The target is the YdaS antitoxin of a YdaST toxin-antitoxin system from Halomonadaceae, possibly represented here by a single domain. The binder is a helical miniprotein of 84 residues.

Target sequence: MPETQKQSLKQLWKSMSPEQREAVAAKAETTPAYLRQVLACGRRPGAALAKNIELATGGEISRQLLRPDLYADLVHVA

Starting binder: SHAKARAENDRFLHQLDEEGIESPEATRAAFLAFLASLPTVEDQQVIFDEYTADFGRNNPEDARLLEYLERELERIMAENRRRQ

Computed backbone of the complex, before any changes:
Amino acid sequence: MPETQKQSLKQLWKSMSPEQREAVAAKAETTPAYLRQVLACGRRPGAALAKNIELATGGEISRQLLRPDLYADLVHVA
Amino acid sequence: SHAKARAENDRFLHQLDEEGIESPEATRAAFLAFLASLPTVEDQQVIFDEYTADFGRNNPEDARLLEYLERELERIMAENRRRQ
């Protein structure tokens, strides 16, 4: 993932209140702990979580941003 | 106790942010140290469960990490039981 995009995810995490983190995590069917590892620590989510984060953030974070290796390949293959 | 576990996990995440802990390895080590600091095995289990609730489901590559954390939890709980 390009360094500029990693900084954007980290800044997004830092901008979220605890309540916002809980709400996004709940909508994405994950926990704030795992969401932090993805956004602030650079952990790569699985395909399902990448999709769910996109939906939970209204597209602000795309699944292609989180997993370009999976979704770039899926778009190409499809 | 679920709400209490969630609150404790949120406090732990806030502490990680304040300390600038942003690597997967450092986060894992800090979490294990946090678990070891808890007074009862019941607290250790509940906090662990809340922290790891979706690890395997969210990314299959994390199955090995979850297995490692589960082994570490058993060690930490066994150590706690010996101190009672």

The site centres on the target helix bearing Ala33, Tyr34, Arg36 and Gln37, with its flanking loops. Target Lys10, Lys14, Arg21, Arg43 and Arg44 add considerable positive charge. All structures and binding effects described here are computed estimates that await experimental confirmation. Each mutant is made from, and compared with, the best binder so far, called the incumbent.

## Y51T

Binder Tyr51, in helix 3, rests against target Ala33 and hydrogen-bonds to target Gln37. After Y51T, predicted binding is greatly reduced, and the starting design remains the incumbent. The mutant cannot be placed reliably on the target. Threonine branches close to the backbone, a shape that may fit poorly at this helical position.

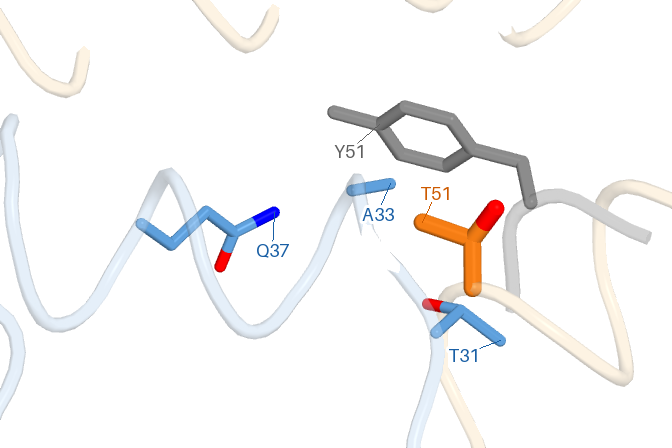
Y51T beside target Thr31, Ala33 and Gln37, with the old side chain in gray, the new one in orange and target residues in blue. Only one of the repeated predictions is pictured each time, with dashes for its possible hydrogen bonds; a bond that most other predictions lack is treated as absent in the text.

## L13F

L13F enlarges a leucine in binder helix 1 that lies against target Pro32, Ala33 and Arg36. Modelled binding is sharply diminished by it, and the leucine stays. No dependable complex emerges. Both side chains are hydrophobic, so the likely difficulty is fitting a rigid ring into space suited to leucine.

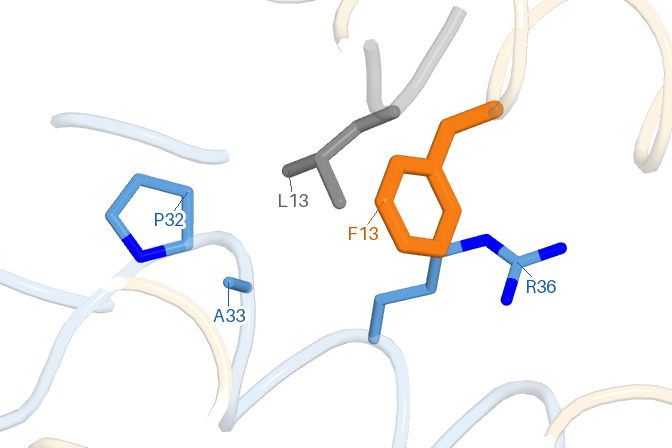
L13F with target Pro32, Ala33 and Arg36.

## Y51N

Y51N again replaces the binder tyrosine that meets target Ala33 and Gln37. Set against the incumbent, its predicted binding is about equivalent, and it is not adopted. Binder Asn51 keeps the Ala33 contact without the hydrogen bond. Binder Glu50 gains contact with target Thr31, while binder Asp62 stops packing against target Tyr34. The ring appears dispensable, although the contacts do not establish why asparagine is tolerated and threonine is not.

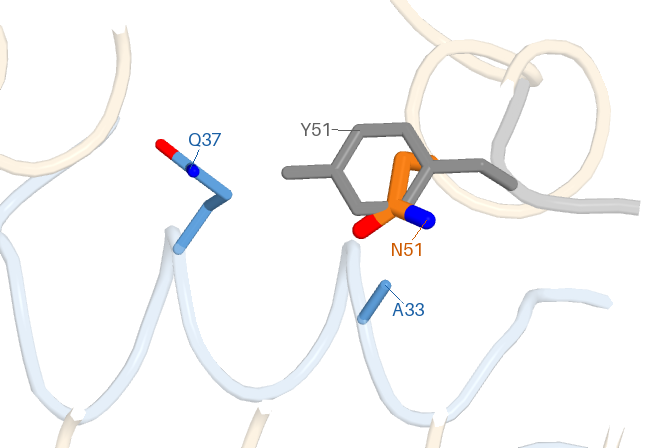
Y51N with target Ala33 and Gln37.

## D62I

Binder Asp62, in helix 4, packs against and hydrogen-bonds to target Tyr34 and forms a salt bridge with target Arg43. The expected effect of D62I is much weaker binding, so the aspartate is retained. The mutant's position on the target is uncertain. Isoleucine can supply neither polar interaction, which probably accounts for the loss.

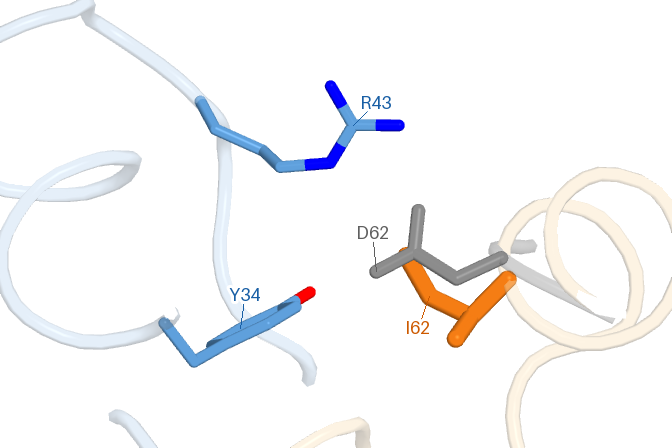
D62I laid onto the incumbent's pose, with target Tyr34 and Arg43.

## R6P

Binder Arg6, early in helix 1, forms a salt bridge with target Glu22. Computed binding after R6P is essentially unchanged, and the incumbent stands. The proline makes no persistent target contact. The bridge thus seems to contribute little, and proximity to the chain's start may make a helix-breaking residue tolerable.

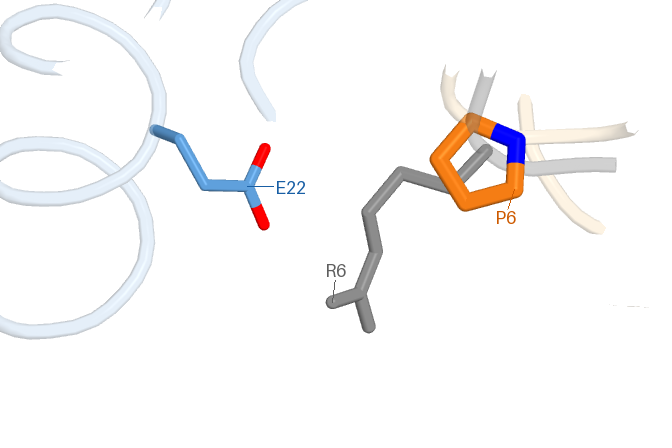
R6P with target Glu22.

## R6K + L16F + D17T

This mutant alters three residues of binder helix 1. Arg6 pairs with target Glu22, Leu16 leans on target Arg36, and Asp17 hydrogen-bonds to target Trp13 while bridging target Arg21 and Arg36. Predicted binding is severely diminished by the combination, which is discarded. No reliable arrangement is obtained. Losing a carboxylate between two arginines is a plausible cause, but the three effects cannot be separated.

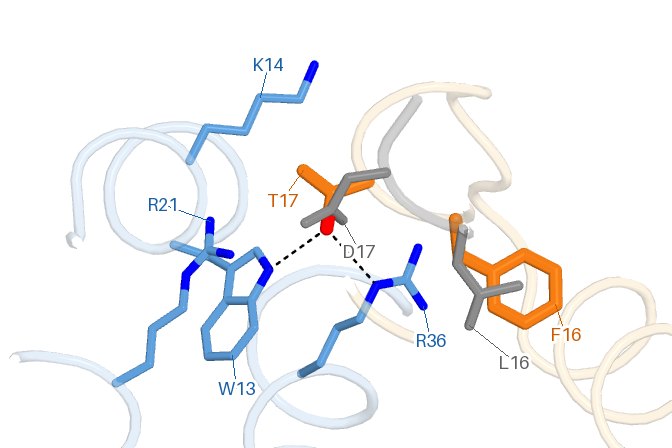
L16F + D17T with target Trp13, Lys14, Arg21 and Arg36.

## A53M

Binder Ala53, in helix 3, only grazes target Thr31. The A53M mutant is predicted to bind about as well as the incumbent and is not carried forward. Methionine settles against Thr31, and binder Asp54 gains a hydrogen bond to that target residue's backbone, but binder Asp62 loses its packing with target Tyr34. These changes may offset one another.

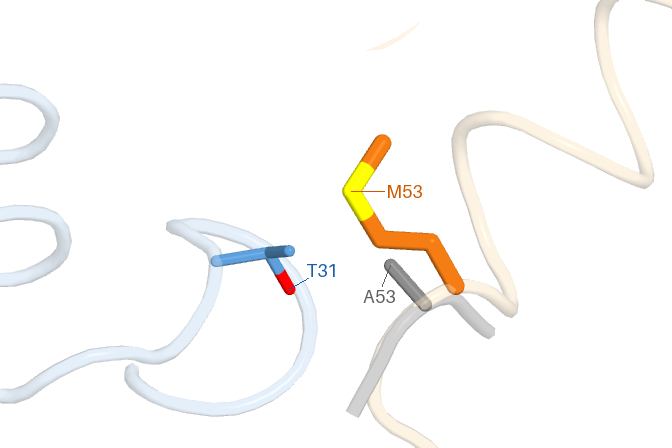
A53M with target Thr31.

## D17W

D17W changes only the binder aspartate that engages target Trp13, Arg21 and Arg36. Binding is expected to become far weaker, and the aspartate stays. The model finds no convincing placement for the mutant. Tryptophan removes the negative charge and adds considerable bulk, either of which could disrupt this polar cluster.

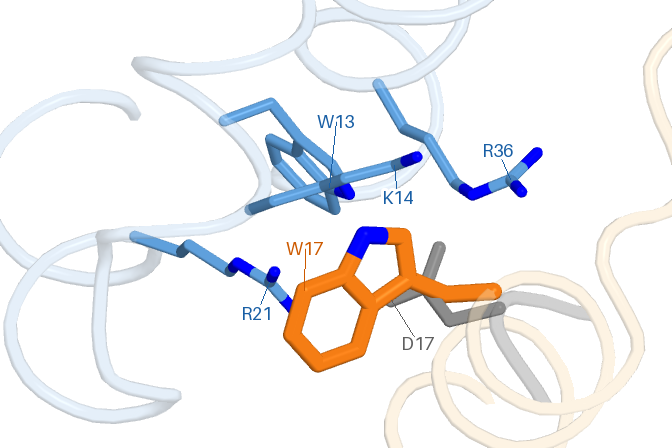
D17W laid onto the incumbent's pose, with target Trp13, Lys14, Arg21 and Arg36.

## I21Q + F55H + N59V

Three binder loop residues change together. Ile21 hydrogen-bonds through its backbone to target Arg36, Phe55 lies against target Tyr34 and Gln37, and Asn59 hydrogen-bonds to the backbone of target Arg44. Modelled binding after these mutations is greatly reduced, and none is kept. The complex is too uncertain to assign contacts. Histidine is more polar than phenylalanine and valine lacks a hydrogen-bonding side chain, but no single mutation can be blamed.

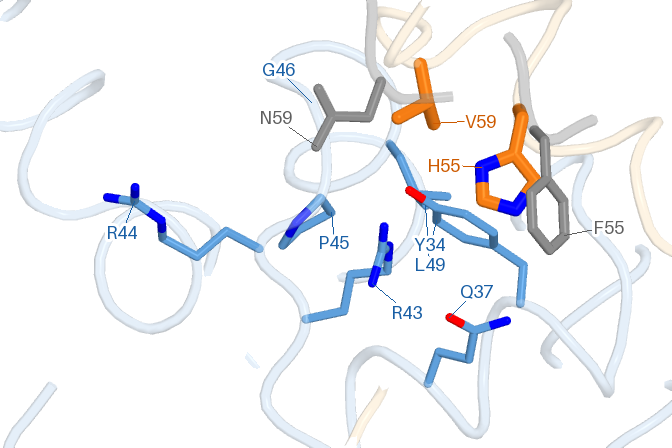
F55H + N59V laid onto the incumbent's pose, with target Tyr34, Gln37, Arg43 and Arg44 among the residues shown.

## P24L

P24L replaces a proline in binder helix 2 that just brushes target Cys41. Predicted binding is greatly enhanced by it, and the mutant becomes the incumbent. Binder Leu24 packs across target Gln37, Cys41 and Arg43, while binder Asp54 gains packing and hydrogen bonds with target Thr31. Leucine probably covers nonpolar surface that proline can hardly reach, including the aliphatic portions of the glutamine and arginine.

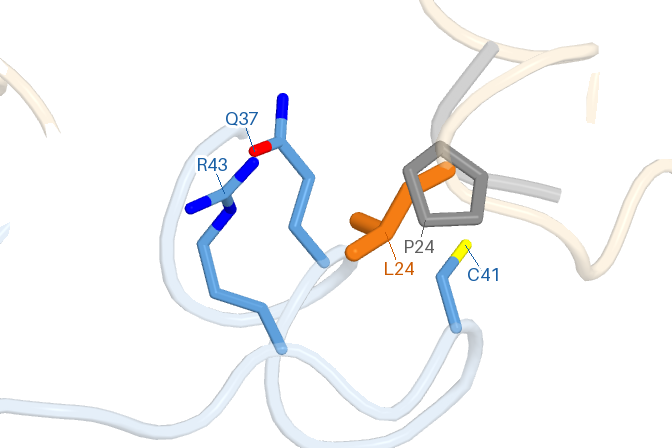
P24L with target Gln37, Cys41 and Arg43.

## G56E

Binder Gly56 sits in a loop and has no lasting target contact. Compared with the new incumbent, G56E is judged about equivalent in computed binding and is not adopted. The glutamate also finds no steady partner, which may explain the result. Binder Asn59 gains contact with target Pro45, while a hydrogen bond to target Thr31 and some packing against target Tyr34 disappear.

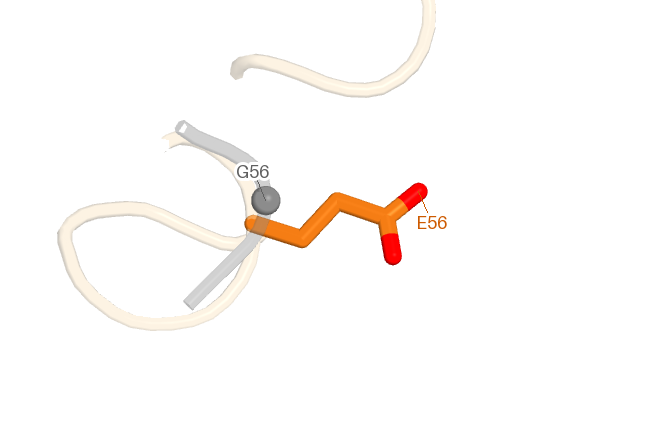
G56E, with no target residue near enough to be drawn.

## E22D + L24R + D62E

Binder Glu22, in a loop, forms salt bridges with target Lys10 and Lys14. Binder Leu24 covers target Gln37, Cys41 and Arg43, and binder Asp62 engages target Tyr34 and Arg43. The expected effect of these three mutations is much weaker binding, and the incumbent stands.

The shorter Asp22 reaches only target Lys10, Arg24 loses target Gln37, and Glu62 keeps the polar contacts but not the packing. Binder Tyr51 also slips off target Ala33. Placing a positive charge beside target Arg43 may be costly, although its share is not isolated.

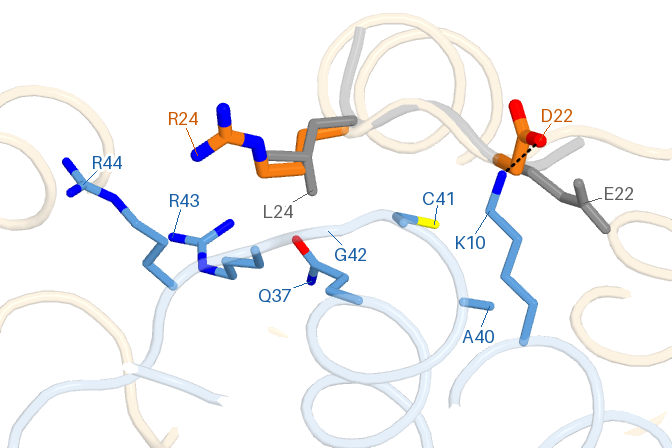
E22D + L24R with target residues including Lys10, Gln37, Cys41 and Arg43.

## N58E

In the incumbent, binder loop residue Asn58 hydrogen-bonds to target Thr30, touches target Tyr34 and Leu49, and shares a backbone hydrogen bond with target Gly46. Predicted binding after N58E is about the same, so asparagine stays. Glutamate only skims target Gly46, Ala48 and Leu49, and other contacts with target Thr31 and Tyr34 also thin out. The contacts do not explain why so little is lost.

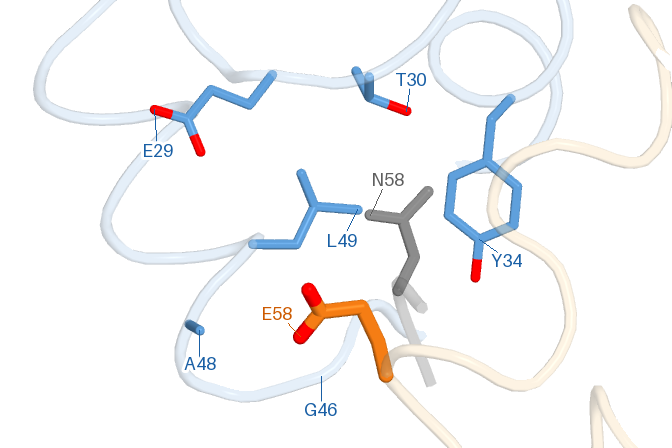
N58E with target Glu29, Thr30, Tyr34, Gly46, Ala48 and Leu49.

## E22D + L24P + N58R

This mutant shortens binder Glu22, the partner of target Lys10 and Lys14, restores proline beside target Cys41, and replaces binder Asn58 near target Thr30 and Gly46. Modelled binding is diminished by the set, which is dropped. Asp22 misses target Lys14, Pro24 makes only glancing contacts, and Arg58 rests on target Tyr34 and Leu49 without the former hydrogen bonds. Binder Asp54 also releases target Thr31. Reversing P24L probably contributes, given that mutation's effect alone.

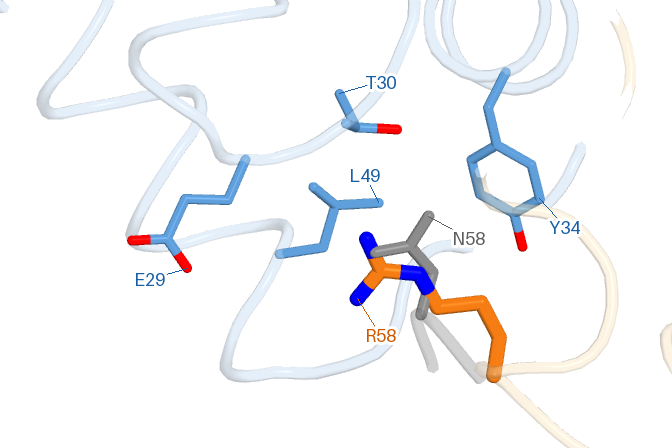
N58R with target Glu29, Thr30, Tyr34 and Leu49.

## D54P + F55Y + G56E

These mutations are consecutive in the binder loop after helix 3. Asp54 packs against and hydrogen-bonds to target Thr30 and Thr31, Phe55 touches target Tyr34, and Gly56 has no steady partner. The mutant's predicted binding is judged better, and it becomes the incumbent.

Binder Pro54 lies against target Thr30, Thr31 and Tyr34. Tyr55 keeps the aromatic contact and adds packing and a hydrogen bond with target Arg43. Glu56 now hydrogen-bonds to the backbone of target Gly46 and touches target Leu49. Binder Glu61 gains a salt bridge with target Arg44, while binder Arg6 loses its own. Proline may stiffen the loop as tyrosine extends its reach. Since G56E alone is neutral, the gain probably requires at least one of the other two mutations.

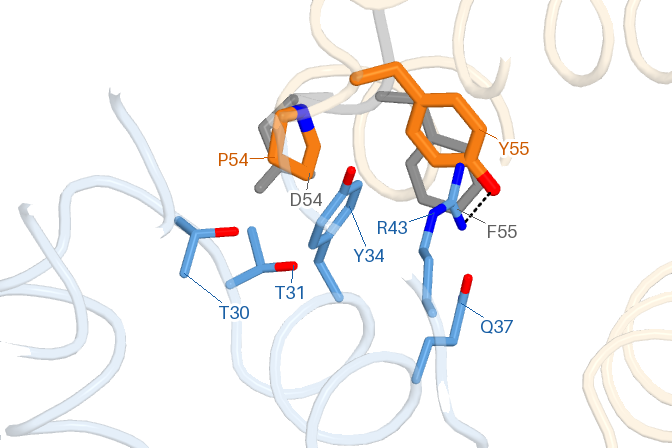
D54P + F55Y with target Thr30, Thr31, Tyr34, Gln37 and Arg43.

## L16Q + L24Q + E56R

Binder Leu16 rests on target Arg36, binder Leu24 on target Gln37, Cys41 and Arg43, and binder Glu56 meets target Gly46 and Leu49. With all three replaced, binding is expected to be far weaker, and the incumbent is retained. Gln16 keeps only a backbone hydrogen bond to target Arg36, and Arg56 has no stable contact. Gln24 loses target Gln37 but hydrogen-bonds to target Gly42 and Arg43. The new polar bonds apparently cannot offset some combination of lost hydrophobic packing and charge reversal near a basic surface.

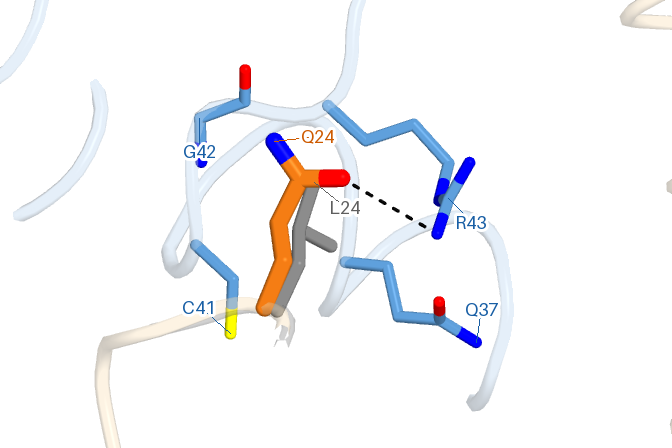
L24Q with target Gln37, Cys41, Gly42 and Arg43.

## P54N + E56V + N59T

In the binder loop, Pro54 touches target Thr30, Thr31 and Tyr34, while Glu56 and Asn59 bond to the backbones of target Gly46 and Arg44, respectively. Computed binding after these mutations is essentially unchanged, and they are not kept. Asn54 hydrogen-bonds to target Glu29 and Thr30, Val56 makes no lasting contact, and Thr59 scarcely reaches the target. New hydrogen bonds from binder Tyr55 to target Gln37 and from binder Asn58 to target Tyr34 may compensate. This tolerance suggests, without proving, that the retained Tyr55 matters more than its neighbours.

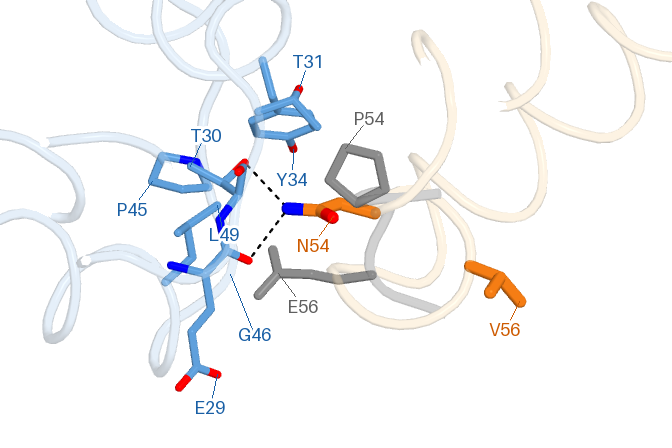
P54N + E56V with target residues including Glu29, Thr30, Tyr34, Gly46 and Leu49.

## E22L + L24Q + E61H

Here the mutations affect binder Glu22, paired with target Lys10 and Lys14, binder Leu24 over target Cys41, and binder Glu61 in helix 4, paired with target Arg44. Predicted binding is sharply diminished by them, and the incumbent stands. No trustworthy complex is produced. Removing two acids and a hydrophobic contact plausibly weakens several parts of the interface at once, in unknown proportions.

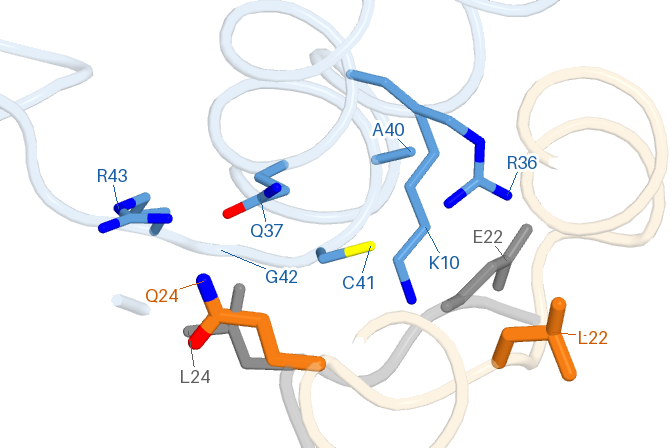
E22L + L24Q laid onto the incumbent's pose, with target residues including Lys10, Gln37, Cys41 and Arg43.

## E22R

E22R reverses the charge of the binder glutamate that bridges target Lys10 and Lys14. Its modelled binding is judged worse than the incumbent's, and glutamate stays. Arginine loses both bridges and brings a like charge near target Lys14. The bridge between binder Glu61 and target Arg44 also disappears. Exchanging attraction for repulsion is the likely cause.

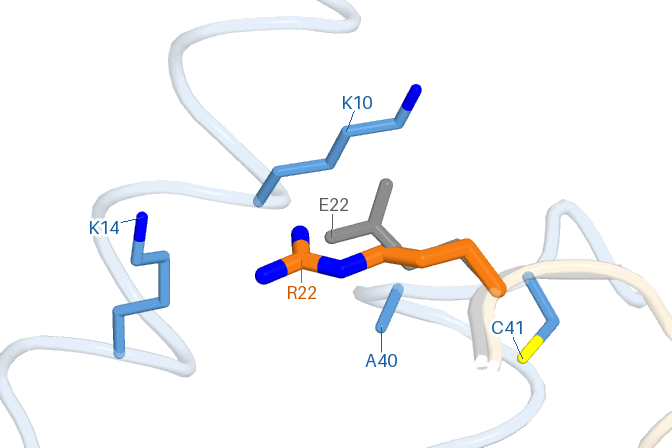
E22R with target Lys10, Lys14, Ala40 and Cys41.

## The preferred interface

The best design overall carries P24L + D54P + F55Y + G56E. It is predicted to bind far better than the starting design, and its interface is modelled with confidence.

Final binder: SHAKARAENDRFLHQLDEEGIESLEATRAAFLAFLASLPTVEDQQVIFDEYTAPYERNNPEDARLLEYLERELERIMAENRRRQ

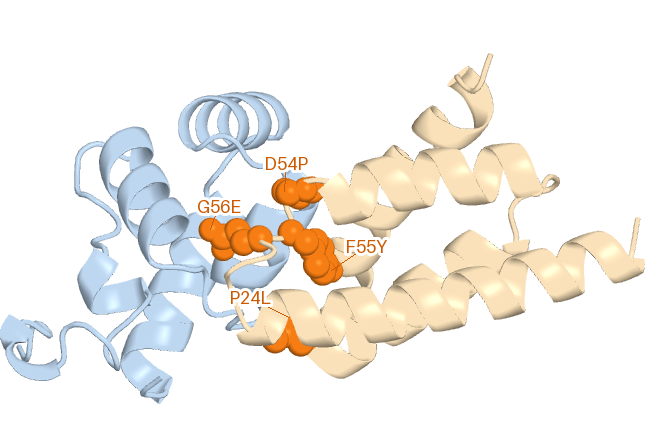
The final complex, with the target in pale blue, the binder in pale orange and side chains that differ from the start as orange spheres.

The predictions favor acidic binder residues opposite the target's basic ones: Asp17 at target Arg21 and Arg36, Glu22 at target Lys10 and Lys14, and Asp62 at target Arg43 and Tyr34. They also favor leucine at binder position 13, against target Ala33, and at position 24, across target Gln37, Cys41 and Arg43. Tyrosine at binder position 55 appears to suit target Tyr34 and Arg43, although it is never tested alone. Binder positions 6, 53, 54, 56, 58 and 59 each tolerate at least one substitution.

The predictions disfavor hydrophobic replacements for the acids at binder positions 17 and 62, positive charge at 22, phenylalanine at 13, proline at 24 and threonine at 51. On the weaker evidence of combined mutations, they also argue against polar or charged side chains at position 24.